The target is pyruvate carboxylase subunit B from Archaeoglobales, possibly a single domain of it: MKLKDEIIKALEDFFRSAKDYRRVQWELDNIIYPYIGNYIANGYLTKEEGKEIFEFCEKKLKELKNQGVQPSSS

The starting nanobody, numbered sequentially along its chain: EVQLVESGGGLVQPGGSLTLSCAASGFRFVFSIMAWYRQAPGKKRELVAGILLNRVLKYDDSVKGRFTISRDNAKNSVYLQMNSLRAEDTAVYYCARDPDGRGRPEYSVWGQGTLVTVSS

Co-folded model of the target and the binder:
């Protein structure tokens, strides 16, 4: 299994267990996207593979937002 | 909130084996690059091995063929299997979350370390 496919499989699990859109967005911006960028820069992924992963994440984030995950009331 | 707790260190004879464990919490473990470092007396902390998902990124040349890094994502744990131990392997071993897997310790999050002593 290619590294890109392992990452996407792990991301599918991440999104399926998501309960809070803002927490997911924060984790993407602060944890996951920086790691994907580092994987590309270090040659663990190609630019094309990284683009596929970023597009997958943005699609899932949009789907999560549209499923009515509500903002915190505080 | 991020915690790394190493265990498994001890006294072992040359040629012996030891398994180090690292329990991680407080972050998305599966996406993190994890590493083992060691620091011998009077020396700088040095990278021993790094791992991304289930893929080994690097072994230090001095441990290749003798040490094996692995991880269990379900247990949020990283392991270092150390075989054919030598006196020069004596050090405090640290588990780390390493942002790029290249031994840049100024951005890594560290455990408290576990002492490995190789002595006859």
């Amino acid at each position: 299994m290619k590294l890109k496919d392992e990452i996407i499989k792990a991301l599918e699990d991440f999104f399926r267990s998501a309960k809070d859109y803002r927490r997911v967005q924060w984790e993407l911006d602060n944890i996951i996207y920086p790691y994907i960028g580092n994987y590309i820069a270090n040659g663990y992924l190609t630019k094309e593979e990284g683009k596929e992963i970023f597009e997958f994440c943005e699609k899932k984030l949009k789907e999560l937002k549209n499923q009515g995950v509500q903002p915190s009331s505080s | 909130e991020v915690q790394l707790v190493e265990s498994g260190g001890g006294l072992v004879q040359p040629g012996g084996s030891l398994t180090l464990s690292c329990a991680a919490s407080g972050f998305r473990f599966v996406f993190s690059i994890m590493a083992w470092y060691r620091q011998a007396p009077g020396k700088k902390r040095e990278l021993v091995a790094g791992i991304l998902l289930n893929r080994v990124l690097k072994y230090d040349d001095s441990v290749k063929g003798r040490f094996t890094i692995s991880r269990d994502n379900a247990k949020n744990s990283v392991y270092l299997q150390m075989n054919s131990l030598r006196a020069e392997d004596t050090a405090v071993y640290y588990c780390a979350r390493d942002p790029d897997g290249r031994g840049r310790p100024e951005y890594s999050v560290w455990g408290q370390g576990t002492l490995v002593t190789v002595s006859s």

All structures and binding effects described here are predicted by computation, not measured.

The first candidate, F31R/D98S, ranks far lower than the starting design, which remains the parent. Binder F31, in CDR1, normally rests against target A10, L11, F14 and I32, while D98 in CDR3 only grazes target Y35. The mutant cannot be placed reliably on the target. Burying a charge in that hydrophobic patch is the likely problem, though D98S may contribute.

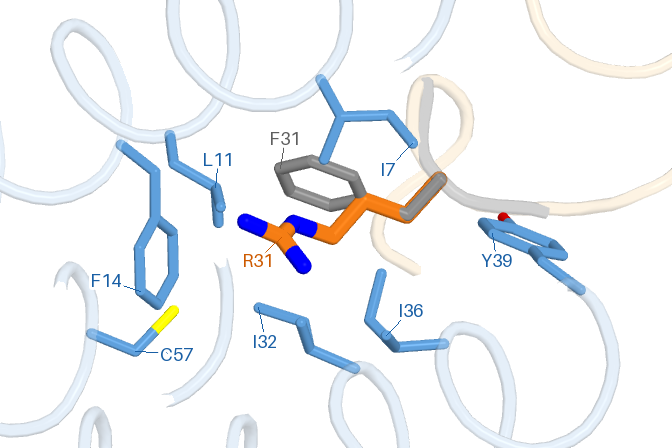
F31R is overlaid on the parent's pose near target L11, F14 and I32, with the old side chain gray, the new one orange and target residues blue. Throughout, dashed lines are the polar contacts of just the one model drawn; a bond that most other predictions lack is treated as absent in the text.

With F31N/R102Y, predicted binding is much weaker, and no convincing complex emerges. Asparagine is neutral, but probably too small and polar to replace the phenyl ring. The CDR3 mutation also replaces an arginine that hydrogen-bonds to target N42, so the blame cannot be divided.

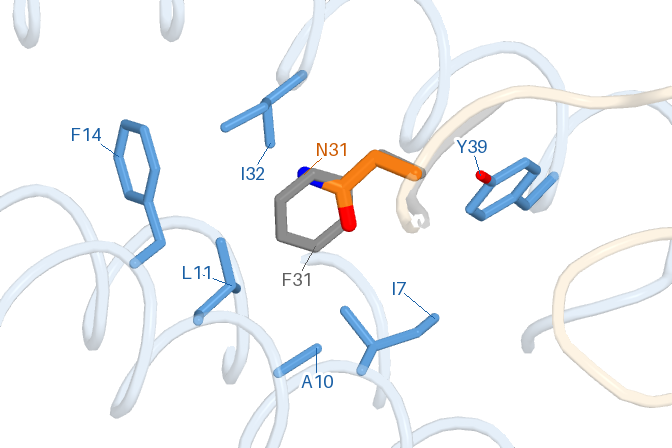
F31N is overlaid on the parent's pose among target A10, L11, F14 and I32.

I33S/D98K is predicted to be damaging. Binder I33 lies against target Y39, and serine would offer that ring less nonpolar surface, while D98K reverses a charge near target Y35. Either could matter, but the mutant's placement is too uncertain to tell.

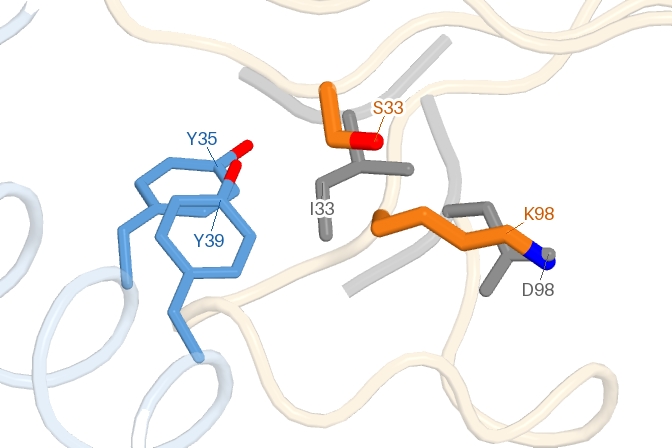
I33S and D98K are shown with target Y35 and Y39.

R28K/L52V is less likely to bind, by the model. In the parent, R28 leans on target F14 and forms a salt bridge with target E27, and L52 in CDR2 sits against target L3, Y39 and Y44. The mutant has no dependable binding geometry. Both mutations keep the chemistry but shorten the side chain, which suggests that reach matters.

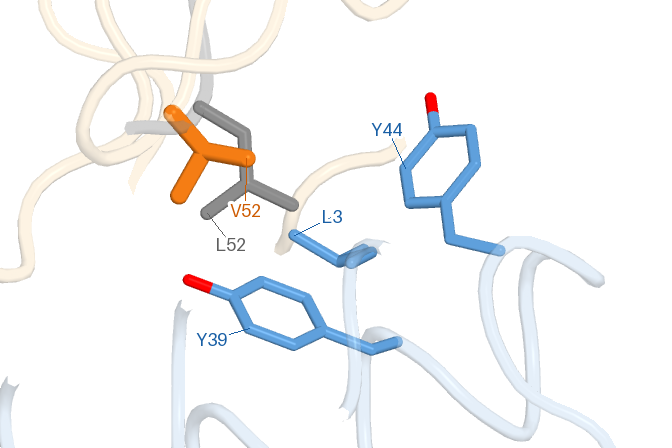
L52V is shown beside target L3, Y39 and Y44.

S32A is computed to be favorable and becomes the parent. Serine at this CDR1 position hardly meets target Y35, whereas alanine packs against it, plausibly because a plain methyl group suits the aromatic ring better than a hydroxyl does. Elsewhere, binder D100 gains a backbone hydrogen bond to target Y44.

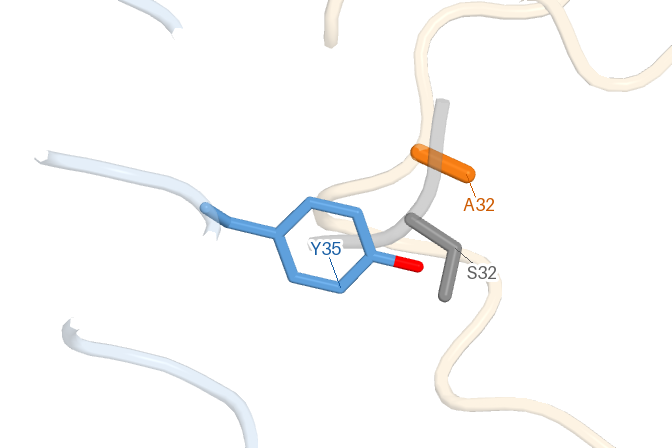
S32A is shown next to target Y35.

R28N/F31L ranks lower than this new parent. N28 loses the salt bridge to target E27 and only skims the surface. L31 keeps the contacts with target L11, I32 and Y35 and the backbone hydrogen bond to target Y39, but no longer reaches target A10. The bond from binder D100 to target Y44 also disappears. Leucine seems a partial substitute for the ring, though its cost cannot be separated from that of R28N.

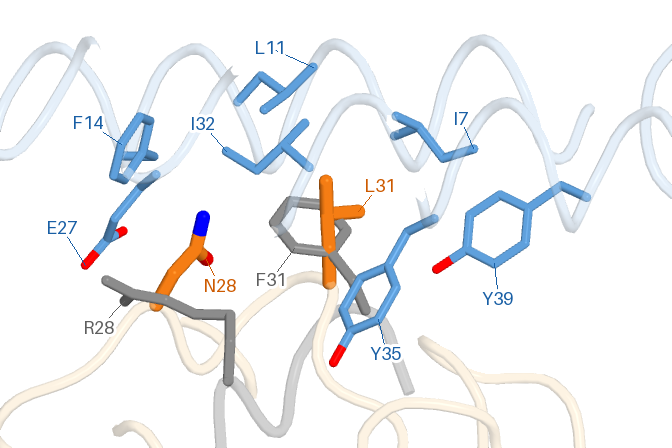
F31L and R28N are shown with target L11, F14, E27, I32 and Y35.

F31Y alone makes predicted binding far weaker, leaving no credible pose. The only addition is a hydroxyl on the ring that sat against target A10, L11, I32 and Y35. That patch presumably lacks either the room or a hydrogen-bonding partner for it.

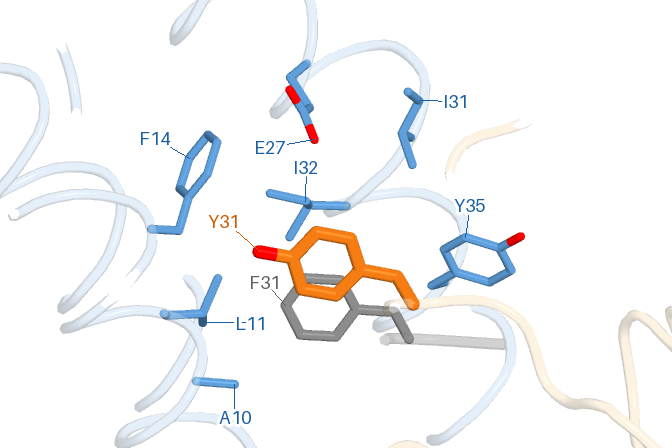
F31Y is shown among target A10, L11, F14, I32 and Y35.

R28M/A32W is computed to be highly unfavorable, and the complex is no longer well defined. Methionine cannot maintain the salt bridge to target E27, and tryptophan probably overfills the space where alanine meets target Y35.

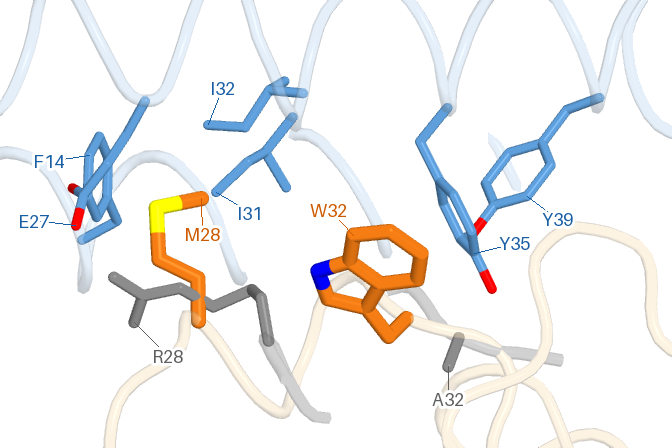
R28M and A32W are shown with target F14, E27, Y35 and Y39.

R55E is predicted to be tolerated, ranking about level with the parent, which is kept. Both arginine and glutamate at this CDR2 position touch target L3. Although target E6 is nearby, and paired with R55 in the starting design, the charge here appears to matter little.

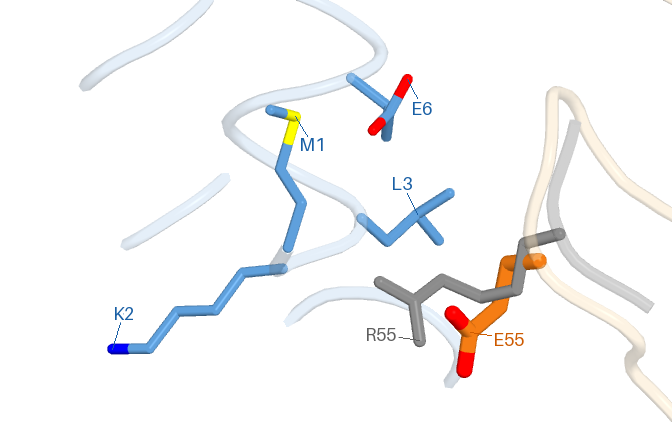
R55E is shown near target M1, K2, L3 and E6.

I33V/R55F ranks far lower and yields no trustworthy pose. Valine trims a side chain that contacts target Y39 and Y44, while phenylalanine puts a rigid ring beside target L3. Lost packing or awkward bulk could be responsible, since accepting glutamate at position 55 does not imply accepting an aromatic.

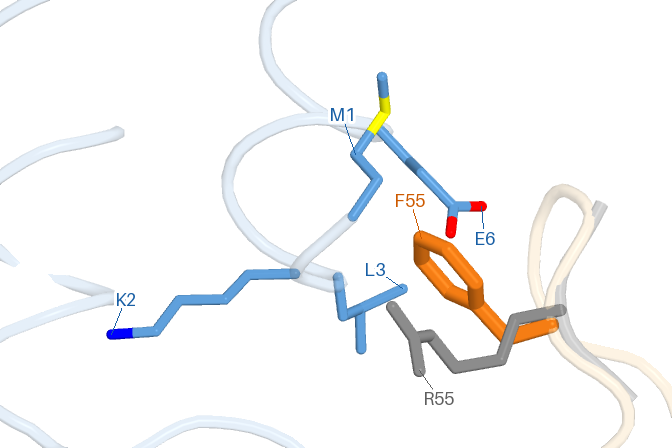
R55F is overlaid on the parent's pose near target M1, K2, L3 and E6.

By the model, V30I/A32V is much less likely to bind. The parent's V30 only brushes target A10, and its A32 fits against target Y35. Both side chains grow, and the mutant finds no settled position. Together with the A32W candidate, this hints that position 32 has little spare room, although neither enlargement is tested alone.

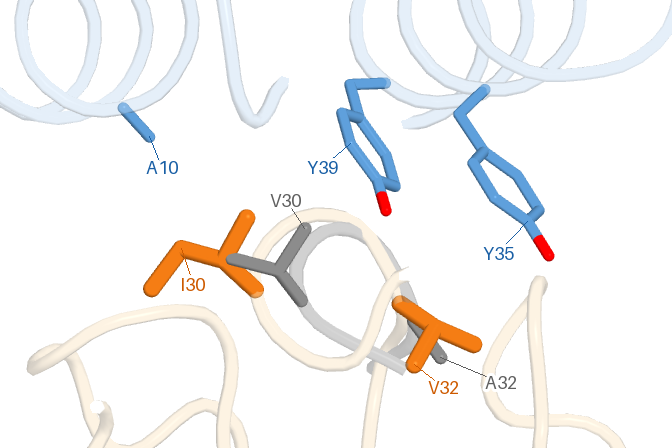
A32V and V30I are shown with target A10, Y35 and Y39.

For I33L/L53V, predicted binding is weaker. Binder L33 still contacts target Y39 and Y44 and even adds a backbone hydrogen bond to the former, while V53 meets target E6 and I7 just as leucine does. The contacts do not explain the drop.

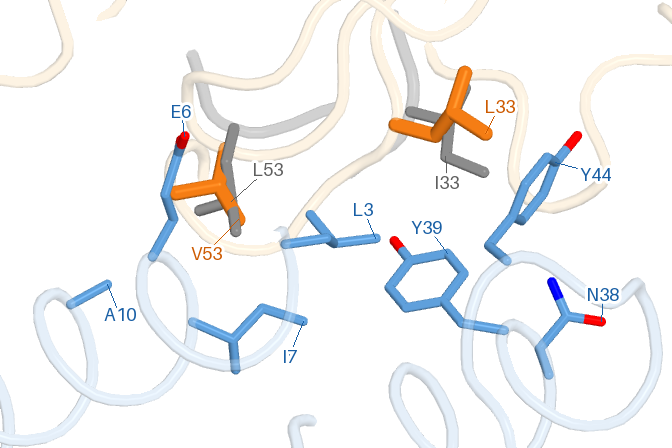
L53V and I33L are shown with target E6, I7, Y39 and Y44.

F27I/L52I is computed to be unfavorable. Binder position 27 makes no consistent target contact before or after, so any effect there would be indirect, perhaps through the shape of CDR1. I52 keeps target L3 and Y39 but loses target Y44, possibly because isoleucine branches closer to the backbone.

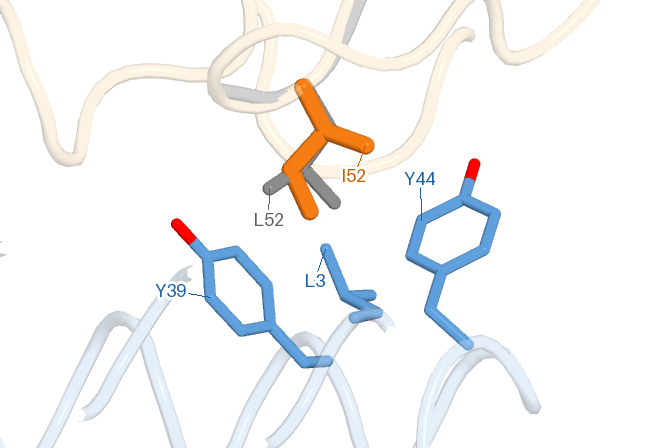
L52I is shown beside target L3, Y39 and Y44.

L52R is predicted to be severely damaging, with no reliable docking. Leucine nestles among target L3, Y39 and Y44, and a long, charged side chain probably fits neither the shape nor the largely nonpolar character of that site.

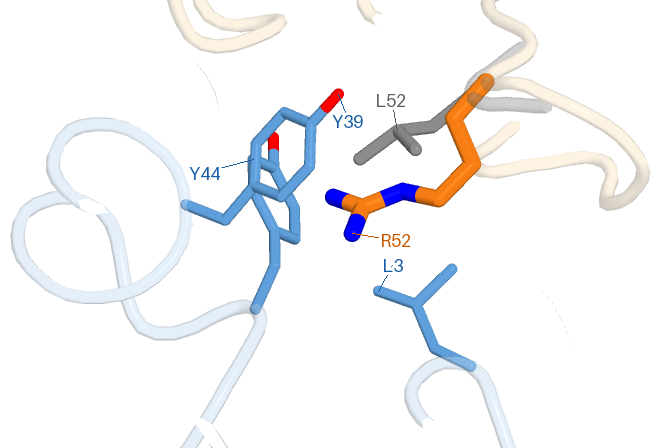
L52R is overlaid on the parent's pose against target L3, Y39 and Y44.

With L53F/D100N, predicted binding is much stronger, and both mutations carry forward. Where leucine reaches only target E6 and I7, F53 also covers target L3, A10 and Y39, and binder V30 now settles against target A10. N100 retains aspartate's backbone hydrogen bond to target Y44. The ring's broader coverage of the helical surface is the likelier source of the gain, but removing the charge at position 100 may help too.

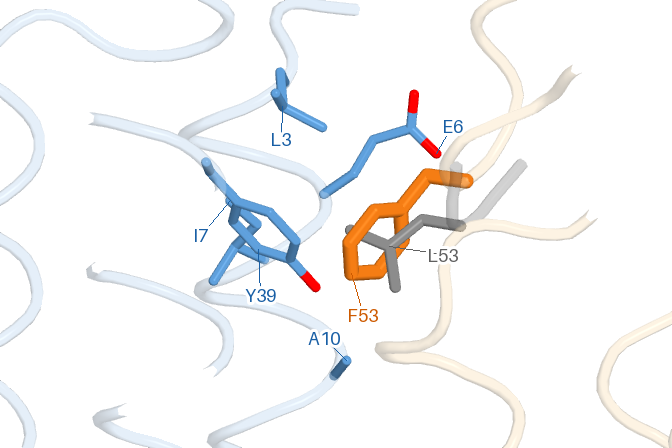
L53F is shown among target L3, E6, I7, A10 and Y39.

R55T/P99H is predicted to be advantageous over that parent and is adopted. T55 gives up arginine's hydrogen bond to the backbone of target Y44 and makes only glancing contact with target E6. H99, in CDR3, keeps proline's backbone hydrogen bonds to target N38 and N42. These contacts offer no clear reason for the gain, and neither mutation can be credited alone.

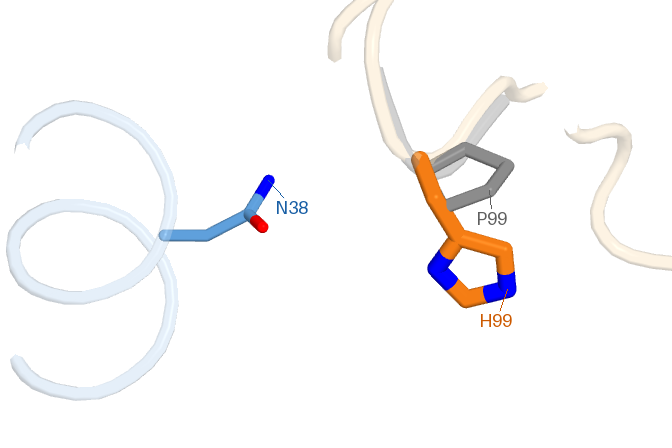
P99H is shown next to target N38.

The best design overall is S32A/L53F/R55T/P99H/D100N, which ranks far higher than the start and has a confidently predicted interface: EVQLVESGGGLVQPGGSLTLSCAASGFRFVFAIMAWYRQAPGKKRELVAGILFNTVLKYDDSVKGRFTISRDNAKNSVYLQMNSLRAEDTAVYYCARDHNGRGRPEYSVWGQGTLVTVSS

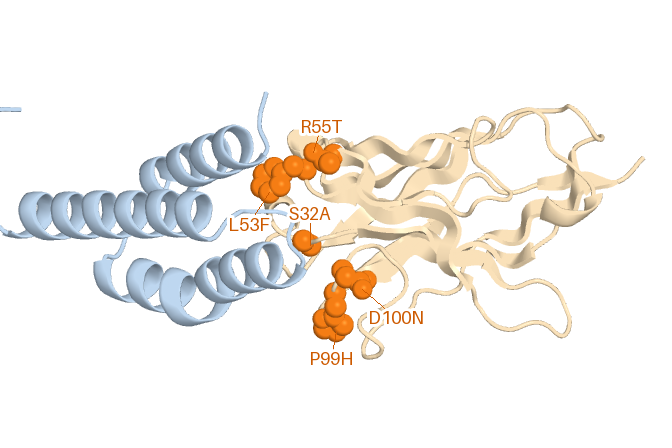
The final complex is shown with the target pale blue, the binder pale orange and the side chains that differ from the start as orange spheres.

The predictions favor a binder that lays closely fitted nonpolar side chains across the target's helices. In CDR1, that means phenylalanine at 31 against target A10, L11, I32 and Y35, a small alanine at 32 against target Y35, and probably isoleucine at 33 against target Y39. In CDR2, it means leucine at 52 among target L3, Y39 and Y44, and most likely phenylalanine at 53 to span target L3, I7, A10 and Y39.

Around this core, the best-ranked design keeps binder R28 paired with target E27, binder N54 hydrogen-bonded to target E6, and CDR3 hydrogen-bonded to target N38, N42 and Y44. Binder positions 99 and 100 bond through the backbone and accept the new side chains tried, while 55 does not need a positive charge. The predictions argue against polar or charged groups at 31, even tyrosine's hydroxyl, and against arginine at 52. Less directly, the paired mutations also warn against enlarging 32, shrinking 33 or 52, and giving up the arginine at 28.